Designing a minibinder against a TfoX N-terminal domain

The target was a bacterial TfoX N-terminal domain-containing protein. Its site was a surface of strands and loops, mixing hydrophobic and charged side chains, which a 77-residue helical binder approached mainly with its first two helices.

Target sequence: MNEFTDYLHEVFELFGPITIRRMFDGYTVYHQGIPVGIVYDETLFLKADAETRKHFESLELPQFTYQKKEKTIGLPYFQAPDFVLEDRHKAALWMRRAYEAGLRSKPKNKR

Starting binder: DEERFFRLFRRRVLQLFAILAELDEDLFSEAWDYLLRAYAPAGDGEDGPQEAFDAFRRYVNKLIREYRARRRRRRRA

In silico complex, binder last:
């Protein structure tokens, strides 16, 4: 854990509890066991899907990508706007969207 | 536990994602989501890192198998 990830607990205090776990070269953010965000290079990316990605794209926020050689694959996570880190009410709104996107993305046939 | 898993299996996990990246972007994303959910913060899993990797590998193989079956059905139709 580092100072930025510790701060995220405060940023999302109005949303509810989050858990942050180290993964590869970054961190994954969870709420109630659902992946809701990724932290890479001290940058927060929030889970999105077909219903919510418009909120990020309208602000021209970058998508988190995997790159290897000639391949670039966009993952369903977009950089959080700066105001999410500064305004507790907006943080709660945007994380709720991320959580709902995470719930919609849950595999139904994962038995 | 998750740091031990990635210390032991990082190369193998990345190899599976490289295979998925060559096949289909949606398969890559599905495997990524599965991997993240396997490390949910509840921490109640008693499976060792080897068992976690084996489960992930089986899931990836299932995704690939289903993808190839769908392509075969489209060619026959």
């Amino acid at each position: 854990m580092n100072e930025f990830t510790d701060y995220l607990h405060e940023v999302f205090e109005l949303f509810g509890p989050i858990t942050i776990r180290r993964m590869f070269d970054g961190y994954t953010v969870y709420h109630q066991g659902i992946p809701v965000g990724i932290v890479y290079d001290e940058t927060l990316f929030l889970k999105a899907d077909a219903e919510t990605r418009k909120h990020f794209e309208s602000l021209e926020l970058p998508q988190f990508t995997y790159q290897k050689k000639e391949k670039t694959i966009g993952l369903p996570y977009f950089q959080a706007p700066d105001f999410v880190l500064e305004d507790r009410h907006k943080a709660a709104l945007w994380m709720r969207r991320a959580y709902e996107a995470g719930l919609r993305s849950k595999p139904k046939n994962k038995r | 536990d998750e740091e031990r898993f990635f210390r032991l299996f990082r190369r193998r996990v990345l190899q599976l994602f490289a295979i998925l990246a060559e096949l289909d972007e949606d398969l890559f994303s599905e495997a990524w989501d599965y991997l993240l959910r396997a490390y949910a913060p509840a921490g109640d899993g008693e499976d060792g890192p080897q068992e976690a990797f084996d489960a992930f590998r089986r899931y990836v193989n299932k995704l690939i198998r289903e993808y190839r079956a769908r392509r075969r059905r489209r060619r026959r139709a």

Every structure and binding effect described here was computed, and none was measured. Each trial made swaps in the working design, the best binder so far, and was compared with it.

Trial 1. With histidine in place of Phe6, lysine in place of Arg10 and valine in place of Tyr39, the ranking stayed about level. Phe6 had rested against the target's Met23 and Phe24, and the more polar histidine found no lasting partner. Lys10 preserved the salt bridge to target Asp25, while Val39 met target Met23. Gains and losses may have cancelled.

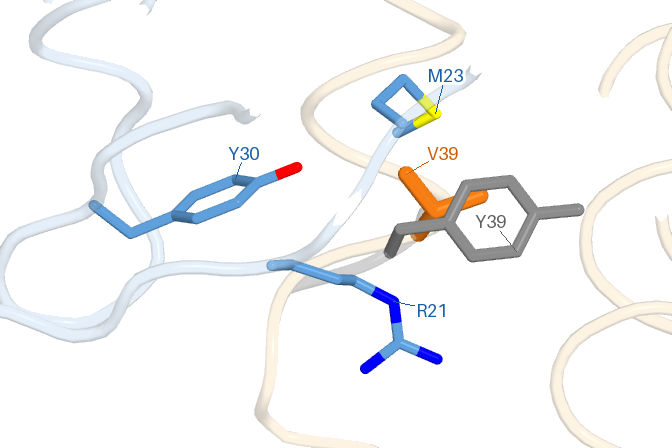
Valine in place of Tyr39 near target Arg21, Met23 and Tyr30, with the old side chain gray, the new one orange and the target blue. Dashes in these pictures mark polar contacts in a single prediction; the text follows the consensus of the predictions, so the two can differ.

Trial 2. Valine in place of Tyr39, alone, ranked higher and entered the working design. On helix 2, tyrosine had grazed the target's Arg21 and Tyr30, and valine only brushed Tyr30, so the contacts did not explain the gain. The result suggested that the other swaps in trial 1 had offset it.

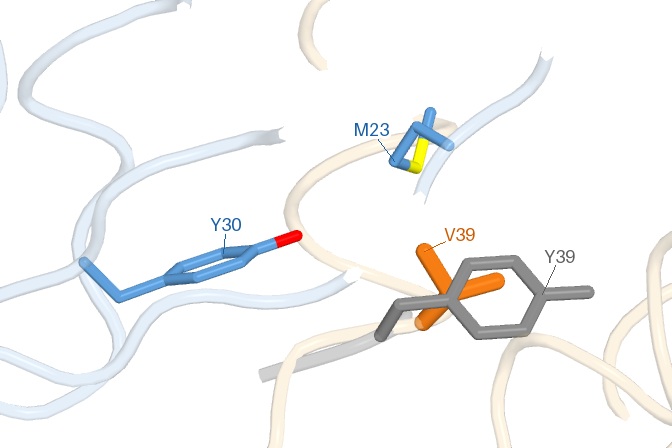
Valine in place of Tyr39, with target Met23 and Tyr30.

Trial 3. Lysine in place of Arg10, leucine in place of Phe17 and valine in place of Ser29 came out ahead in the prediction, and all were kept. Lys10 restored the bridge to target Asp25, lost in trial 2, and Leu17 just reached target Phe24. Where serine had skimmed the target, Val29 settled against its Leu75, plausibly a better match for that greasy side chain.

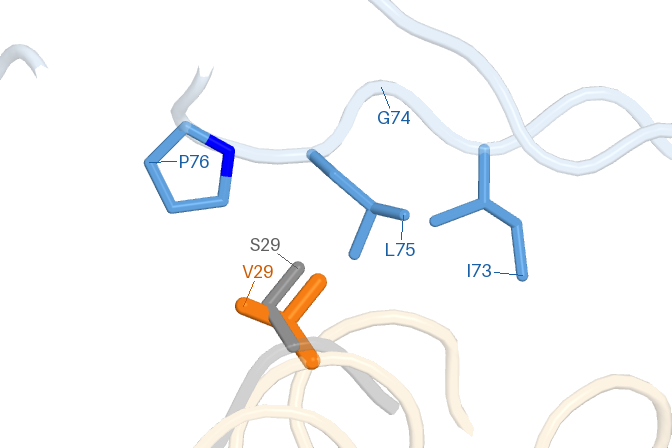
Valine in place of Ser29, with target Ile73, Gly74, Leu75 and Pro76.

Trial 4. For glutamine in place of Glu22, tryptophan in place of Asp33 and tyrosine in place of Leu36, the predicted effect was strongly negative. The binder could no longer be placed reliably. Asp33 had paired with the target's Lys47, and Leu36 had nestled among its Met23, Thr28 and Pro35. Large rings there may have crowded the interface, besides removing a charge pair.

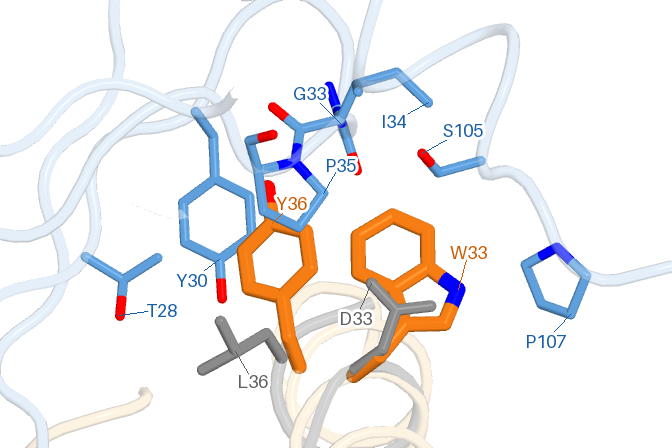
Tyrosine in place of Leu36 and tryptophan in place of Asp33, laid onto the earlier pose near target Thr28, Tyr30, Pro35 and Pro107.

Trial 5. Leucine in place of Phe28, glutamate in place of Asp33 and proline in place of Gly43 ranked higher and were carried forward. Glu33 held the bridge to target Lys47 and, being one carbon longer, also reached target Pro76 and hydrogen-bonded to target Tyr77. Leu28 retained the target's Tyr66 and Ile73 but gave up its Leu75. Pro43 had no stable contact. Glutamate's reach was a likely contributor, though never tested alone.

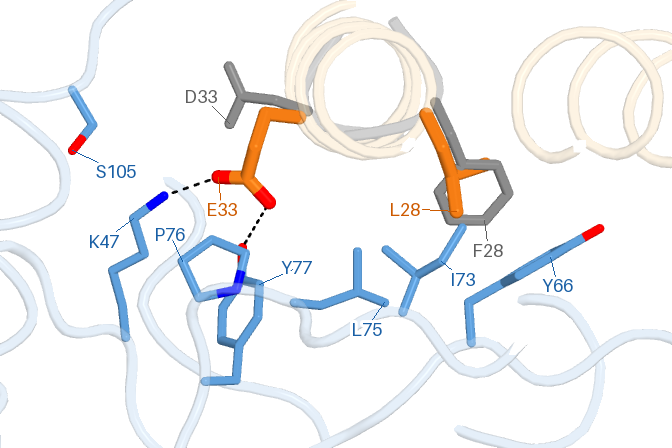
Leucine in place of Phe28 and glutamate in place of Asp33, with target Lys47, Tyr66, Ile73, Pro76 and Tyr77.

Trial 6. Serine in place of Asp1, glutamate in place of Pro41 and valine in place of Ala42 made little predicted difference. The old residues, all in loops, had touched the target's Arg21 or Arg22, mostly lightly. Their replacements made no persistent contact, so those peripheral touches seemed dispensable.

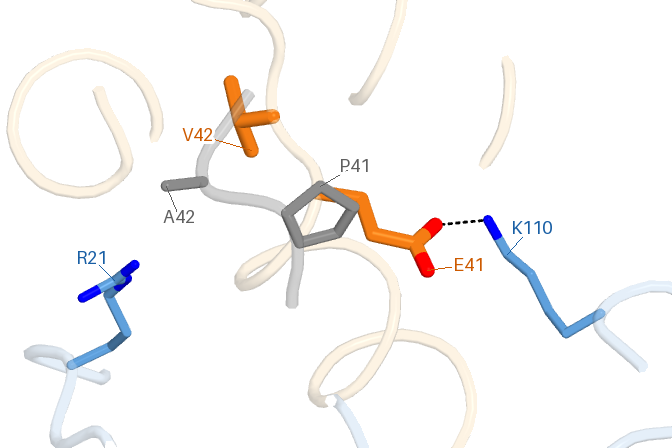
Glutamate in place of Pro41 and valine in place of Ala42, with target Arg21 and Lys110.

Trial 7. A design with tryptophan in place of each of Glu3, Leu17 and Lys62 came out far behind in the prediction. Each ring found a partner: the target's Arg22, Tyr66 and Lys108 to Lys110, respectively. However, the binder's Val13 lost target Phe24, and its Ala21 and Leu28 lost target Tyr66. The added bulk may have disturbed the central packing.

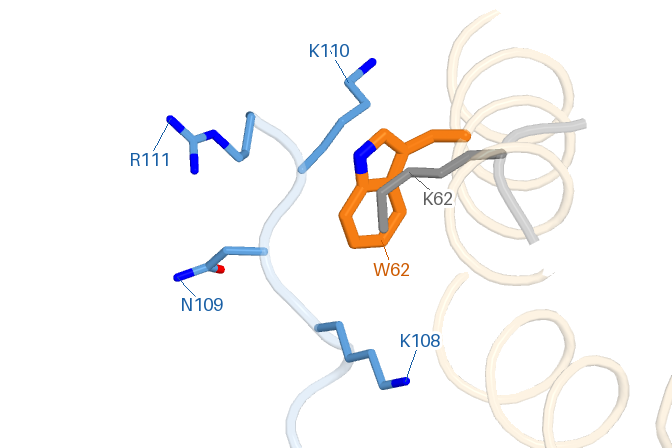
Tryptophan in place of Lys62, with target Lys108, Asn109, Lys110 and Arg111.

Trial 8. Isoleucine in place of Ala18 ranked far lower. This helix 1 alanine had sat against the target's Lys68, whereas isoleucine only grazed that lysine and target Tyr66. The binder's Trp32 also lost target Phe64. A bulky, branched hydrophobic side chain apparently fitted poorly beside the lysine.

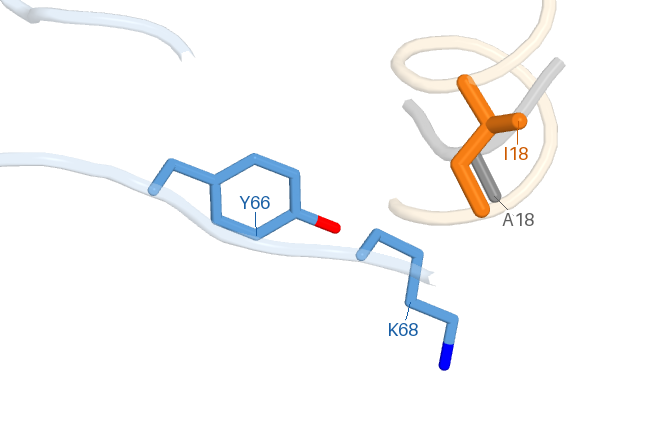
Isoleucine in place of Ala18, with target Tyr66 and Lys68.

Trial 9. The predicted effect of aspartate in place of Ala18, tryptophan in place of Arg37 and tyrosine in place of Pro49 was positive, and all joined the working design. Asp18 added a salt bridge to target Lys68 and a hydrogen bond to target Tyr66, chemistry that isoleucine could not offer. Trp37 gave up arginine's hydrogen bond to the backbone of target Gly102 but added target Ile34 to its contacts with Pro35, Lys106 and Pro107. Tyr49 brought helix 3 against the target's Arg21 and Arg22. Any of these could have helped.

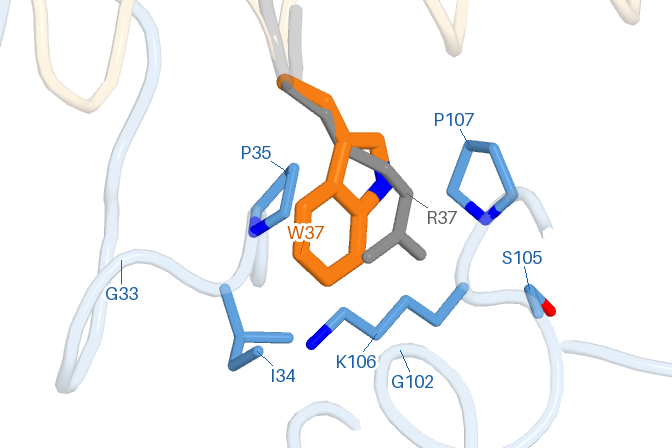
Tryptophan in place of Arg37, with target Ile34, Pro35, Gly102, Lys106 and Pro107.

Trial 10. Proline in place of Glu25, tyrosine in place of Trp32 and glutamate in place of Gln50 ranked much lower. Position 25 moved from target Ile73 to Lys71, and Tyr32 missed the target's Ile38 and Phe64, which tryptophan had reached. Position 50 stayed clear of the target. Proline, lacking a backbone hydrogen-bond donor, may have distorted helix 2, and helix 1 also lost several contacts with target Tyr66.

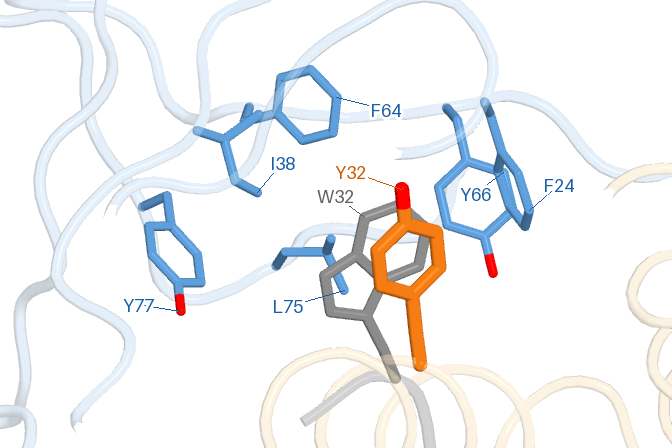
Tyrosine in place of Trp32, with target Phe24, Ile38, Phe64, Tyr66 and Leu75.

Trial 11. Glutamine in place of Glu3, glutamate in place of Asp18 and phenylalanine in place of Leu35 came out well behind in the prediction. Neutral Gln3 lost the salt bridge to target Arg22. Glu18 bridged to the target's Lys69 instead of Lys68 and dropped the hydrogen bond to its Tyr66, suggesting that length mattered as well as charge. Phe35 kept leucine's partners, target Met23 and Phe24.

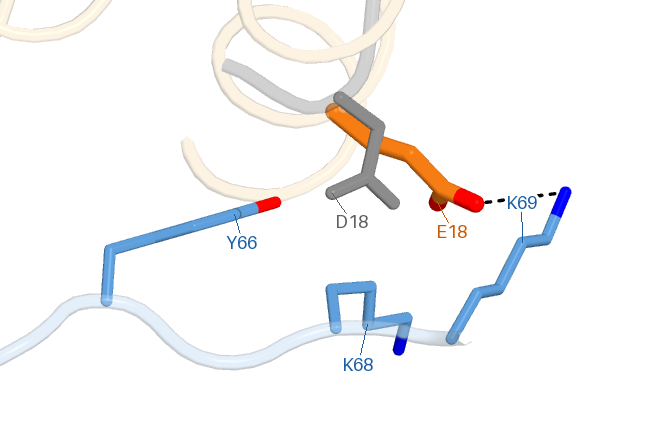
Glutamate in place of Asp18, with target Tyr66, Lys68 and Lys69.

Trial 12. Arginine in place of Leu14, tyrosine in place of Trp32 and glutamine in place of Pro41 left the ranking essentially unchanged. Arg14 still leaned on target Tyr66, and Gln41 merely brushed target Gly33. Tyr32 again missed the target's Ile38 and Phe64, so that loss alone was unlikely to explain trial 10.

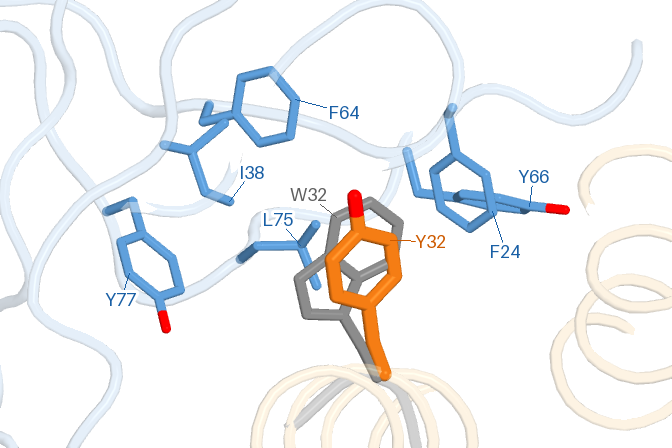
Tyrosine in place of Trp32, beside target Phe24, Ile38, Phe64, Tyr66 and Leu75.

Trial 13. The predicted effect was neutral for arginine in place of Leu14, valine in place of Ala42 and glutamate in place of Gln50. Arg14 again met target Tyr66. Val42 kept alanine's hydrogen bond to target Arg21, which used the binder's backbone and needed no particular side chain. Glu50 touched nothing consistently and appeared tolerated, leaving Pro25 as the main suspect in trial 10.

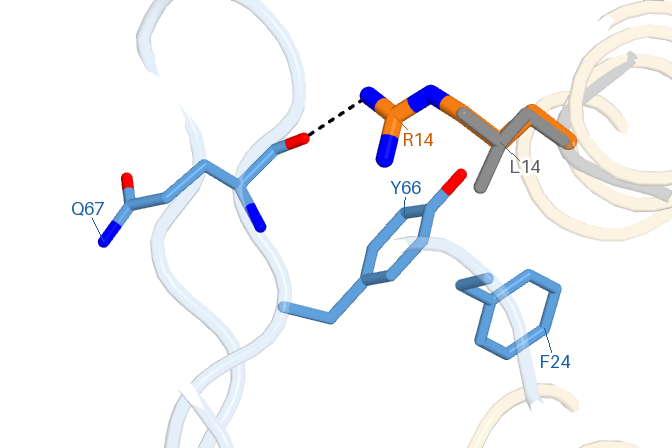
Arginine in place of Leu14, with target Phe24, Tyr66 and Gln67.

Trial 14. With aspartate in place of Leu17, tyrosine in place of Glu33 and alanine in place of Glu66, the design ranked far lower. The binder shifted on the target. Charged Asp17 abandoned leucine's contact with the target's Tyr66 ring, and Tyr33 exchanged the bonds to target Lys47 and Tyr77 for contact with Ser105 and Pro107. Either loss could have been costly, whereas the binder's position 66 lay outside the interface.

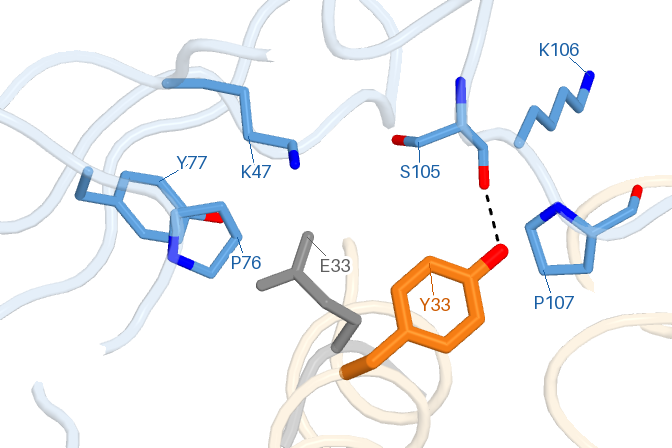
Tyrosine in place of Glu33, with target Lys47, Tyr77, Ser105 and Pro107.

Trial 15. Arginine in place of Leu14, by itself, came out about even in the prediction. A backbone hydrogen bond to target Tyr66 gave way to a bond with the backbone of target Gln67. Arginine's long hydrocarbon stem probably stood in for leucine against the tyrosine.

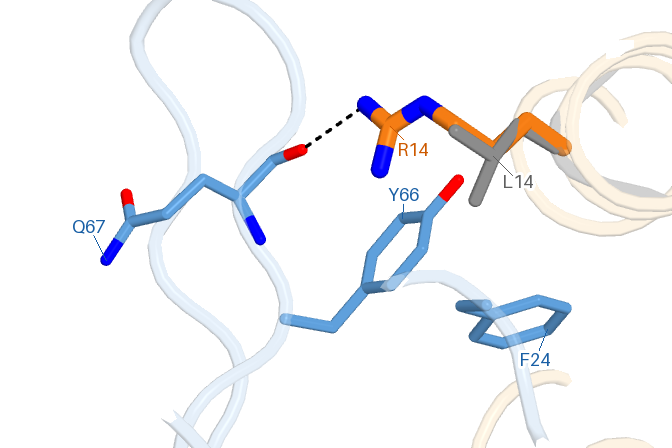
Arginine in place of Leu14, near target Phe24, Tyr66 and Gln67.

Trial 16. Glutamate in place of Phe6, phenylalanine in place of Ala21 and aspartate in place of Glu33 had a large negative predicted effect. Glu6 turned a packing contact with target Arg22 into a salt bridge, but the binder's Glu3 lost its own bridge there. Asp33 still bonded to the target's Lys47 and Tyr77 but packed less. Phe21 pressed into target Tyr66, Lys68, Lys71 and Ile73, where alanine had made only slight contact, and perhaps pushed the binder's Leu14 off that tyrosine.

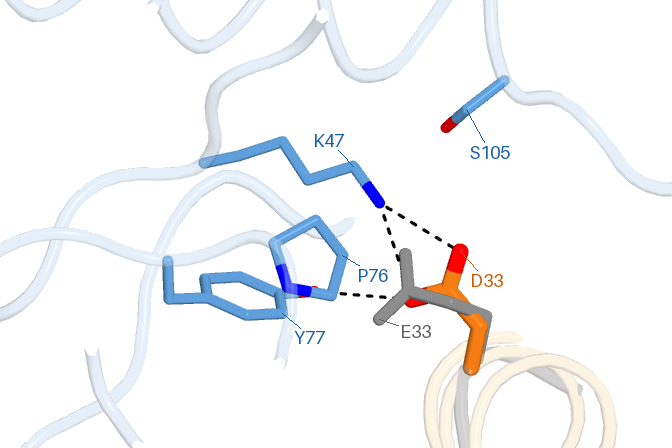
Aspartate in place of Glu33, with target Lys47, Pro76 and Tyr77.

Trial 17. Tyrosine in place of Leu17, tryptophan in place of Val29 and arginine in place of Lys62 fell far behind in the prediction. Tyr17 added target Phe24 to its contacts, Trp29 spread from target Pro76 across Gly74 and Leu75, and Arg62 grazed target Asn109. Meanwhile the binder's Trp32 lost the target's Phe24 and Tyr66. As in trial 7, larger rings seemed to gain contacts at their neighbours' expense.

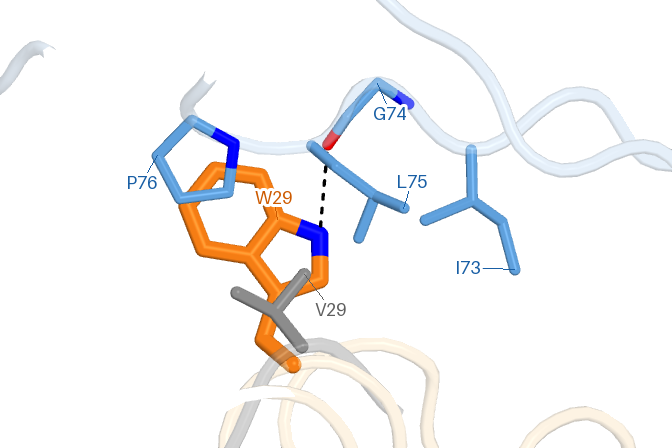
Tryptophan in place of Val29, with target Ile73, Gly74, Leu75 and Pro76.

Trial 18. Tyrosine in place of Trp32, alone, ranked about the same. The smaller ring kept the target's Phe24, Tyr66 and Leu75 while losing its Ile38 and Phe64. The binder's Leu36 picked up target Ile38, which may have compensated.

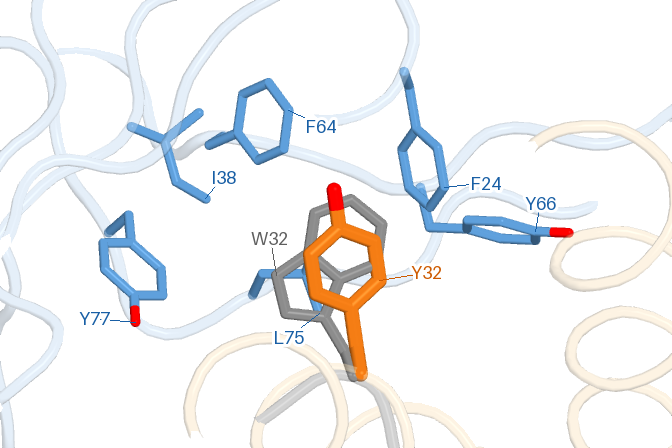
Tyrosine in place of Trp32, among target Phe24, Ile38, Phe64, Tyr66 and Leu75.

The best design was the one from trial 9, which ranked far higher than the start and had a confidently predicted interface. It carried Lys10, Leu17, Asp18, Leu28, Val29, Glu33, Trp37, Val39, Pro43 and Tyr49.

Final binder: DEERFFRLFKRRVLQLLDILAELDEDLLVEAWEYLLWAVAPAPDGEDGYQEAFDAFRRYVNKLIREYRARRRRRRRA

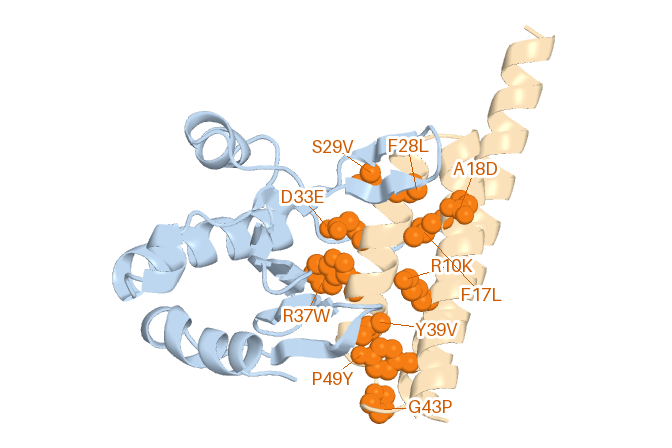
The final complex, with the target pale blue, the binder pale orange and side chains that differ from the start as orange spheres.

The predictions favored a hydrophobic centre on the target's Met23, Phe24, Tyr66 and Leu75, with tryptophan or tyrosine at binder position 32 and aliphatic side chains at 13, 17, 28, 29, 35 and 36. Position 14 accepted leucine or arginine. Around that centre, they favored matched charges: binder Lys10 for target Asp25, Asp18 for target Lys68, and Glu33 for target Lys47. At the edges, the binder's Trp37 covered target Pro35 and Pro107, while its Val39 and Tyr49 met target Arg21.

The clearest thing to avoid was isoleucine at binder position 18. The predictions also disfavored designs with proline at 25, glutamate at 18, aspartate at 17, or large rings introduced at 17, 21, 29, 33 or 36, although each came with other swaps. Every large drop that still gave a reliable pose cost the binder a contact with the target's Tyr66, making that ring a partner worth protecting.